Student: How does a nanobody grip a site that mixes oily side chains, acidic groups and exposed backbone? The target is adenine phosphoribosyltransferase from Actinomycetes.

Target: MSGPVGDAGAEVAATVSTGMRDVQDFPLPGVLFKDISPLLADPQAFGMAVRALADAARAAGGVDLVSGVEARGFVLAAALANELNCGLVLVRKAGKLPPPTVTREYQLEYGTAVLEVPLGVLDGRRVYVVDDVLATGGTLAAATQLLTEAGAEISGTGVLLEIGFLNGRAALSGLSGSSGPRVTALLRV

Starting nanobody: QVQLQESGGGLVQAGGSLRLSCAASGQTSSIGLTGWFRQAPGKEREFVALILSRNGNTYYADSVQGRFTISRDNAETTVYLQMNSLKPEDTAVYYCAAGRLIPGISVGLFAYWGQGTQVTVSS

Co-folded model of the target and the binder:
Amino acid sequence: MSGPVGDAGAEVAATVSTGMRDVQDFPLPGVLFKDISPLLADPQAFGMAVRALADAARAAGGVDLVSGVEARGFVLAAALANELNCGLVLVRKAGKLPPPTVTREYQLEYGTAVLEVPLGVLDGRRVYVVDDVLATGGTLAAATQLLTEAGAEISGTGVLLEIGFLNGRAALSGLSGSSGPRVTALLRV
Amino acid sequence: QVQLQESGGGLVQAGGSLRLSCAASGQTSSIGLTGWFRQAPGKEREFVALILSRNGNTYYADSVQGRFTISRDNAETTVYLQMNSLKPEDTAVYYCAAGRLIPGISVGLFAYWGQGTQVTVSS
């Protein structure tokens, strides 16, 4: 392997890699936090990442809404929705959205999540889902299932970083009745 | 914060078995996952196996699936890698790694690494 790899080419992968830093034991002991602030603060790098995700979303077909999972997924989803000239829908922890909502509890590899989305805005809509990191895929799979239960058609999933050996793609590919939503990772480690 | 010490490496004939141990000390309550990686000469470090503390779920590289088993003791301070049906291509330095996953926080995985233990499988 001669450098950073990802689904949008080596230049994008290198840009994302340079824009992230590891922060050991933050916010709690044992966590190796992926700080994306350098990427977000660099207009050329941030723009490149958003455009690469937009290209992936367009390749997946029509997109009516971009969805992001709290909290850093919101930042990416908002930028992507603006780039695509489409709408935005948020996936939040239960209790954070005003009713009416669709709410579900999901068992994840490292805990449970109780997530919710707005009722009545997703039915029949094509939704592209984004987040900053795909690890085990549990959170994104839960978000995707919840959006589908609320009536959305999932066109695909995009992330800045995929941790390949955790097989998060497999968790996402098992959700639909066919080949599953396409997953795009700008950087894969 | 956390120190990891591997043991149990050595020389074994092809087809044989070996059990590696990874003992954790320090702030071990901060560990939510423990795994094994290996690095053969001239190759990049590669994933071998992983166990999650909360539910005991395990993950394996395709190359070791069915031959290696990762487990941990009841005190959750020692993690084991049972290696059966060993092949010469399993020869490598094996590293223990540990870290913590937190829902809703974007994370890397392994904040802590051991020094490595040599496994050599002769044909």
């Amino acid at each position: 392997m001669s450098g950073p790899v990802g689904d949008a080419g080596a230049e994008v992968a290198a840009t994302v890699s340079t824009g992230m830093r590891d922060v050991q034991d933050f916010p709690l002991p044992g966590v190796l936090f992926k700080d994306i602030s350098p990427l977000l603060a660099d207009p050329q790098a941030f723009g490149m990442a958003v455009r690469a995700l937009a290209d992936a979303a367009r390749a997946a077909g029509g997109v009516d809404l971009v969805s992001g999972v709290e909290a850093r997924g919101f930042v990416l989803a908002a930028a992507l929705a603006n780039e695509l000239n489409c709408g935005l829908v948020l996936v939040r922890k239960a209790g954070k959205l005003p009713p009416p909502t669709v709410t579900r509890e999901y068992q994840l590899e490292y805990g449970t999540a109780v997530l919710e989305v707005p009722l009545g805005v997703l039915d029949g809509r094509r939704v592209y889902v984004v987040d900053d990191v795909l690890a085990t895929g549990g959170t994104l799979a839960a978000a995707t299932q919840l959006l589908t239960e609320a009536g959305a058609e999932i066109s695909g999933t995009g992330v800045l970083l995929e941790i390949g050996f955790l097989n998060g793609r497999a968790a996402l590919s098992g959700l639909s009745g066919s080949s599953g939503p396409r997953v795009t990772a700008l950087l894969r480690v | 914060q956390v120190q990891l010490q591997e043991s149990g490496g050595g020389l074994v004939q092809a087809g044989g078995s070996l059990r590696l141990s990874c003992a954790a000390s320090g702030q071990t309550s901060s560990i939510g996952l423990t795994g094994w990686f290996r690095q053969a000469p001239g190759k990049e470090r590669e994933f071998v196996a992983l166990i999650l503390s909360r539910n005991g779920n395990t993950y394996y590289a395709d190359s070791v699936q069915g031959r290696f088993t990762i487990s941990r003791d009841n005190a959750e301070t020692t993690v084991y890698l049972q290696m059966n049906s060993l092949k010469p291509e399993d020869t490598a330095v094996y590293y223990c790694a540990a870290g913590r996953l937190i829902p809703g926080i974007s994370v890397g995985l392994f904040a802590y690494w051991g020094q490595g233990t040599q496994v050599t499988v002769s044909s």

Tutor: It has to cover the oily parts while giving polar groups partners to replace water. All structures and outcomes here are computed, not measured. Numbering is sequential along each chain, with no antibody scheme. Each mutant is compared with the parent sequence, the best design so far.

Student: What happens to binding with Q27R in CDR1 and G108R in CDR3?

Tutor: It is predicted to fall sharply, with no reliable pose. In the parent, Gln27 grazes target Pro29, while Gly108 hydrogen-bonds backbone to backbone with target Leu32. Arginine may not fit that close approach, but neither replacement is tested alone.

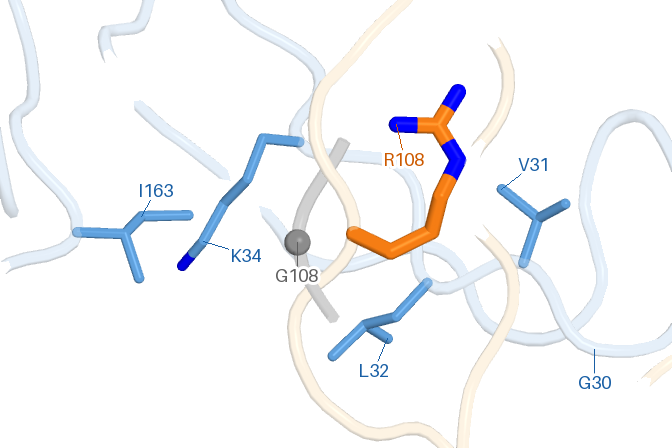
G108R near target Val31, Leu32 and Lys34, with the old side chain gray, the new one orange and target residues blue. Throughout, dashed lines are the polar contacts of just the one model drawn; the text goes by what most predictions agree on, which may be fewer bonds.

Student: Is the Y59R mutant, in CDR2, predicted to be the better binder?

Tutor: Yes, predicted better. Tyr59 only brushes target Glu109, Thr136 and Leu166. Arg59 forms a salt bridge with Glu109 and hydrogen-bonds to the Leu166 backbone, which plausibly helps here. It joins the parent sequence.

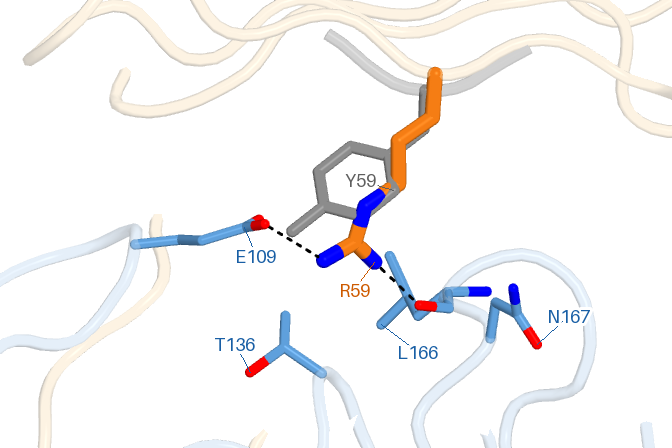
Y59R near target Glu109, Thr136 and Leu166.

Student: Would ordering A111L, in CDR3, give me a better binder?

Tutor: No, the prediction is a worse one. Ala111 rests against target Gln24 and Gly30, with a backbone hydrogen bond to Gln24. Leucine reaches target Asp25 but loses that bond. Despite new hydrogen bonds elsewhere, the binder also loses Arg59's salt bridge and Tyr112's packing against Asp25, suggesting that the bulk shifts the fit.

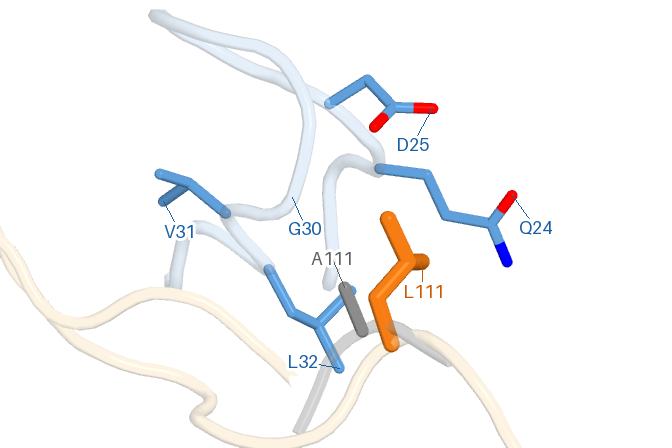
A111L near target Gln24, Asp25 and Gly30.

Student: What does F110N, next door, do to binding?

Tutor: It likely drops steeply, and no dependable pose emerges. Binder Phe110 lies against target Phe165, as do framework Phe37 and Phe47. A small polar amide probably cannot fill the ring's place in that aromatic cluster.

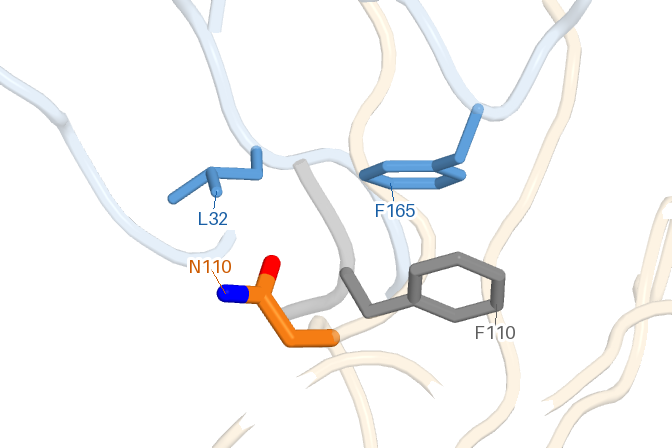
F110N near target Leu32 and Phe165.

Student: Is R54I, in CDR2, predicted to bind better?

Tutor: No, predicted comparable. Arg54 leans on target Tyr110, whereas isoleucine just skims target Glu109. Arginine apparently contributes little in this parent, which stays unchanged.

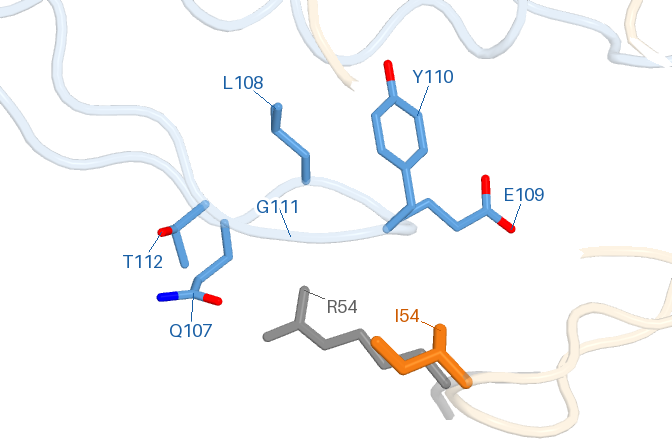
R54I near target Glu109, Tyr110 and Gly111.

Student: Would L52F in CDR2 with P103V in CDR3 give me a better binder?

Tutor: Yes, a better one is expected. Phe52 keeps leucine's contact with target Glu109 and adds Thr136. Pro103 touches target Tyr110, while Val103 also reaches Leu108, Gly111, Thr112 and Ala113. Binder Arg54 gains hydrogen bonds to target Gln107 and the Leu108 backbone, though binder Ser30 leaves target Pro29. Fuller coverage of this loop may explain the gain, but the credit cannot be divided. Both replacements carry forward.

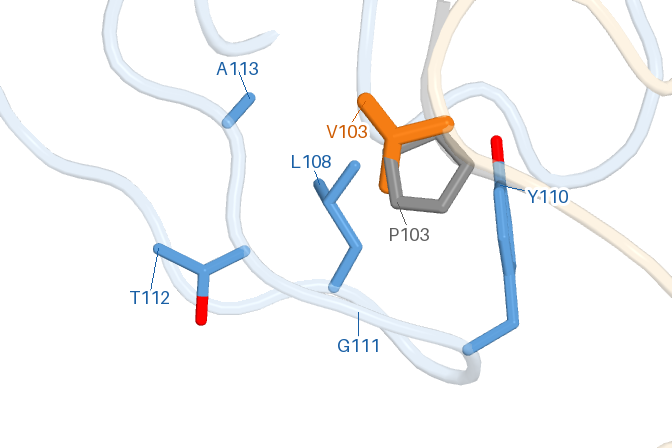
P103V near target Leu108, Tyr110, Thr112 and Ala113.

Student: What happens to binding with R54V plus Y112H, in CDR3?

Tutor: It likely goes down. Arg54 now hydrogen-bonds to target Gln107, Thr112 and the Leu108 backbone, which valine cannot do. His112 keeps tyrosine's hydrogen bond to target Asp25, but loses the packing there and the hold on target Gly30. Either loss could be responsible.

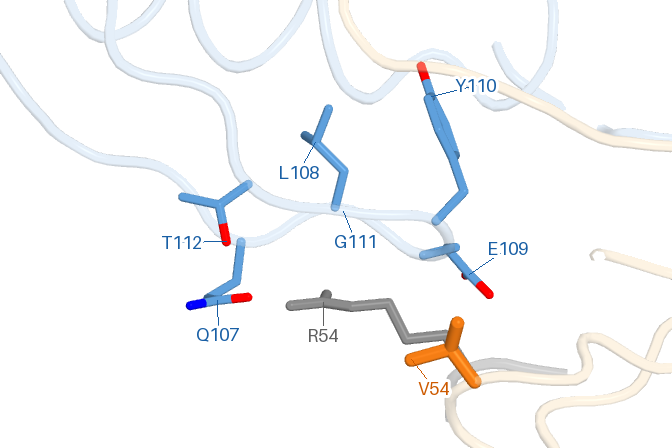
R54V near target Gln107, Leu108, Glu109 and Thr112.

Student: Is the mutant with G99D and L109F, both in CDR3, predicted to be better?

Tutor: No, predicted far worse, without a trustworthy pose. Gly99 sits at the edge of target Gly30, and Leu109 nestles against target Ile163, Phe165 and Leu166. Aspartate might bury a charge, or the rigid ring might crowd the pocket; the pair cannot tell us which.

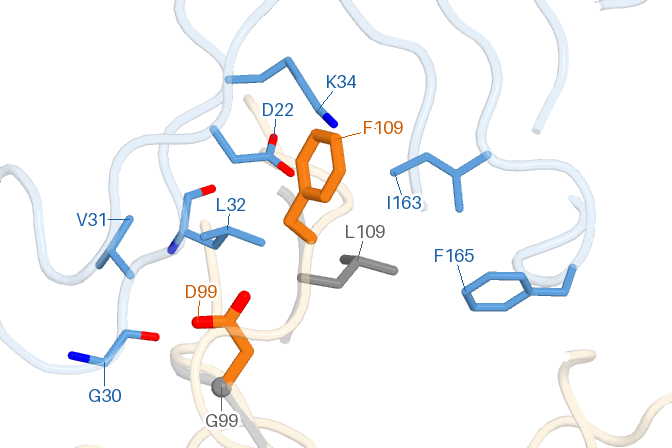
L109F and G99D laid onto the parent's pose, near target Gly30, Leu32, Ile163 and Phe165.

Student: Would ordering R100S, in CDR3, improve on what I have?

Tutor: No, expect a worse binder. Arg100 stretches across target Leu28, Gly30 and Val31 and hydrogen-bonds to the Pro29 backbone. Serine keeps only the contact with Gly30, including their backbone pairing. Arginine's long chain seems useful as an oily surface with a polar tip.

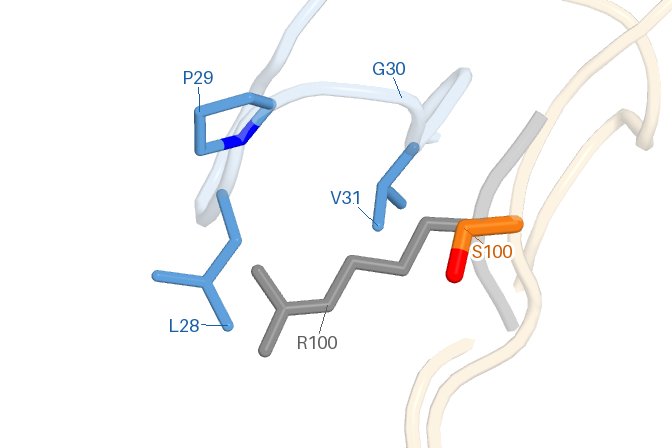
R100S near target Leu28, Pro29, Gly30 and Val31.

Student: What happens to binding with N57S in CDR2 and G99E?

Tutor: It is predicted to fall sharply, leaving the pose uncertain. Asn57 touches and hydrogen-bonds to target Glu109, which the shorter serine might miss. Glutamate again places an acid at binder position 99, near target Gly30. That makes the acid a suspect, though it never appears alone.

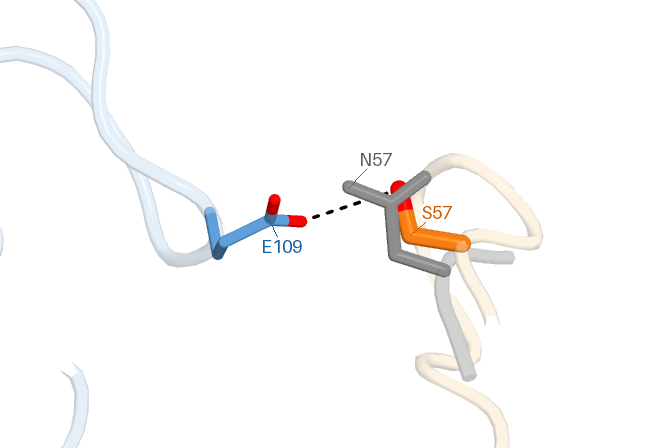
N57S near target Glu109.

Student: Is the reversal R59Y predicted to bind better?

Tutor: No, predicted comparable. The salt bridge goes, but tyrosine now hydrogen-bonds to target Glu109 and packs against Leu166, which binder Leu50 also reaches. Arginine's earlier advantage therefore seems to depend on its surroundings. Arg59 stays.

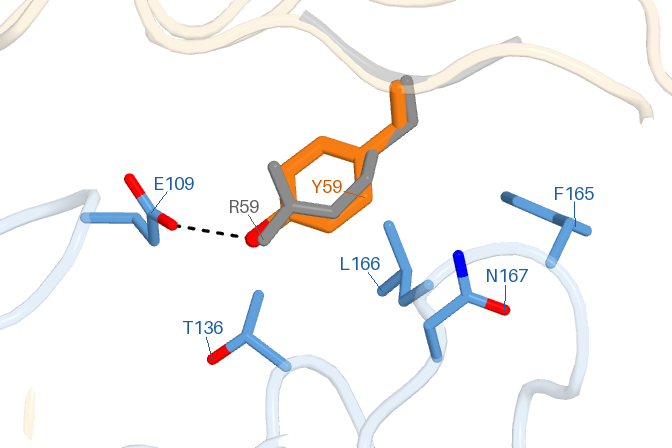
R59Y near target Glu109, Phe165 and Leu166.

Student: Would L101I, in CDR3, give me a better binder?

Tutor: No, the prediction is an equivalent one. Both isomers rest on target Tyr110, which appears indifferent to where the chain branches. The parent keeps leucine.

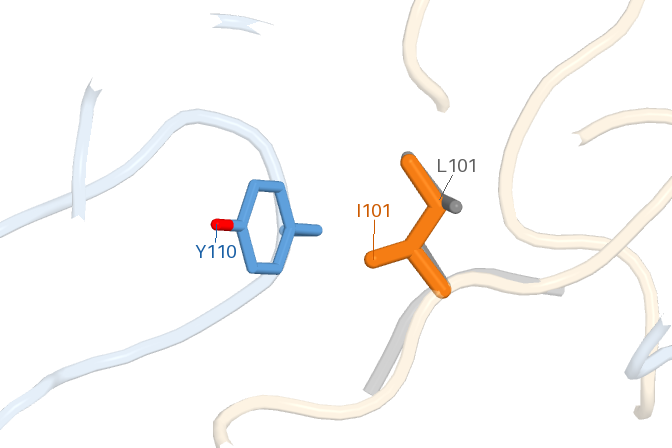
L101I near target Tyr110.

Student: What happens to binding with V107S, also in CDR3?

Tutor: It likely goes up. Valine lightly touches target Leu32, Phe33, Lys34, Val133 and Ile163; serine does the same and grazes Val31. Binder Gln27 and Ser30 settle against target Pro29. The local contacts do not explain the gain, although a smaller residue might ease the loop's fit. Ser107 joins the parent sequence.

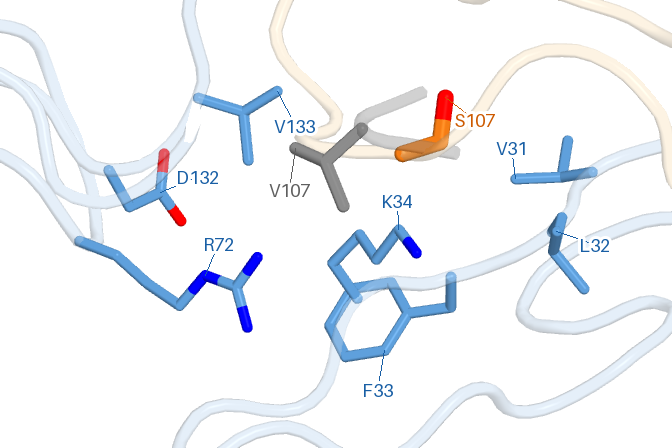
V107S near target Val31, Leu32, Phe33, Lys34 and Val133.

Student: Is L101Y predicted to be the better binder?

Tutor: No, predicted worse. Tyrosine keeps leucine's contact with target Tyr110 and adds Ala135, but binder Gln27 loses target Pro29, and binder Val103 loses target Thr112. Since isoleucine is tolerated, the larger ring may be nudging the binder out of place.

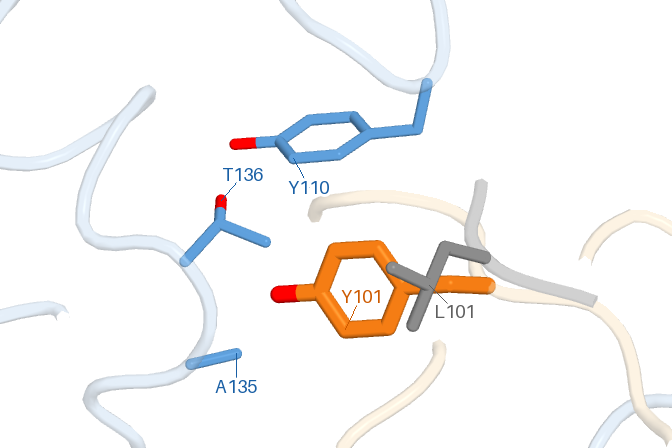
L101Y near target Tyr110, Ala135 and Thr136.

Student: Would ordering F52Y give me a better binder?

Tutor: No, an equivalent one is expected. The ring stays on target Glu109 but leaves Thr136. Binder Asn55 gains a hydrogen bond to Glu109, while Arg59 loses its salt bridge and binder Leu50 leaves target Phe165. These changes may roughly cancel, and Phe52 stays.

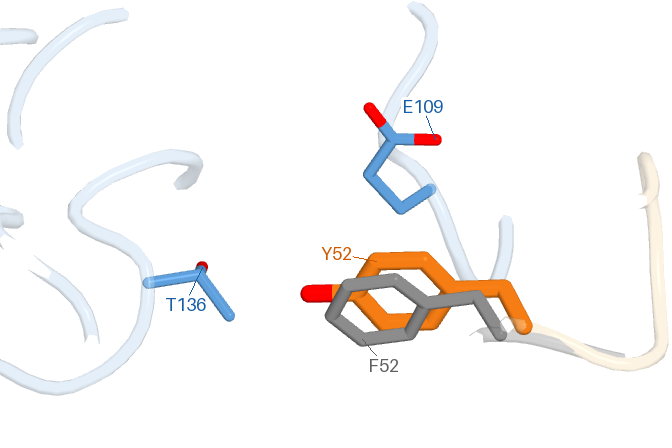
F52Y near target Glu109 and Thr136.

Student: Which design comes out best overall?

Tutor: The one carrying L52F, Y59R, P103V and V107S. It is predicted to bind far better than the start, with a confidently modelled interface.

Final nanobody: QVQLQESGGGLVQAGGSLRLSCAASGQTSSIGLTGWFRQAPGKEREFVALIFSRNGNTRYADSVQGRFTISRDNAETTVYLQMNSLKPEDTAVYYCAAGRLIVGISSGLFAYWGQGTQVTVSS

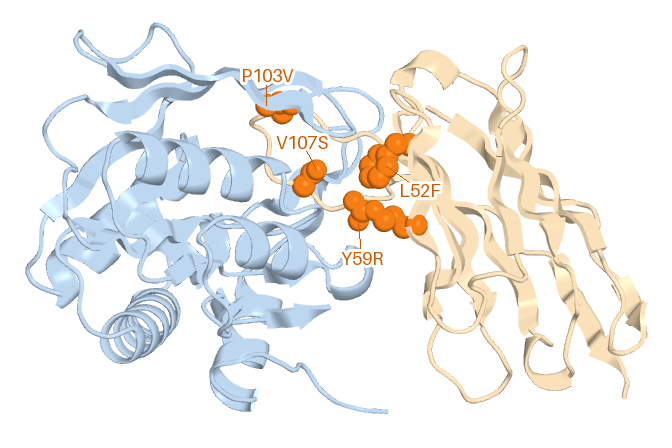
The whole final complex, with the target pale blue, the binder pale orange and side chains that differ from the start as orange spheres.

Student: So what does this target want from a binder?

Tutor: The predictions favor a hydrophobic cluster around target Phe165, built from binder Phe37, Phe47, Leu50, Leu109 and especially Phe110. Along the target stretch from Gln24 to Leu32, they favor a long Arg100 and a small Ala111, with Gly108 pairing backbones and Tyr112 meeting target Asp25. Nearby, binder position 107 does better with serine than valine.

Around target Glu109, the favored designs supply hydrogen-bond donors: Asn57, and arginine or, in the later setting, tyrosine at 59. An aromatic residue at 52, together with Val103 and Arg54, covers that target loop, while leucine or isoleucine at 101 suits target Tyr110.

The predictions argue against a small polar residue at binder position 110, shortening Arg100, and extra bulk at 101 or 111. Acids at 99, arginine at 108 and phenylalanine at 109 also deserve caution, though each appears only alongside another replacement.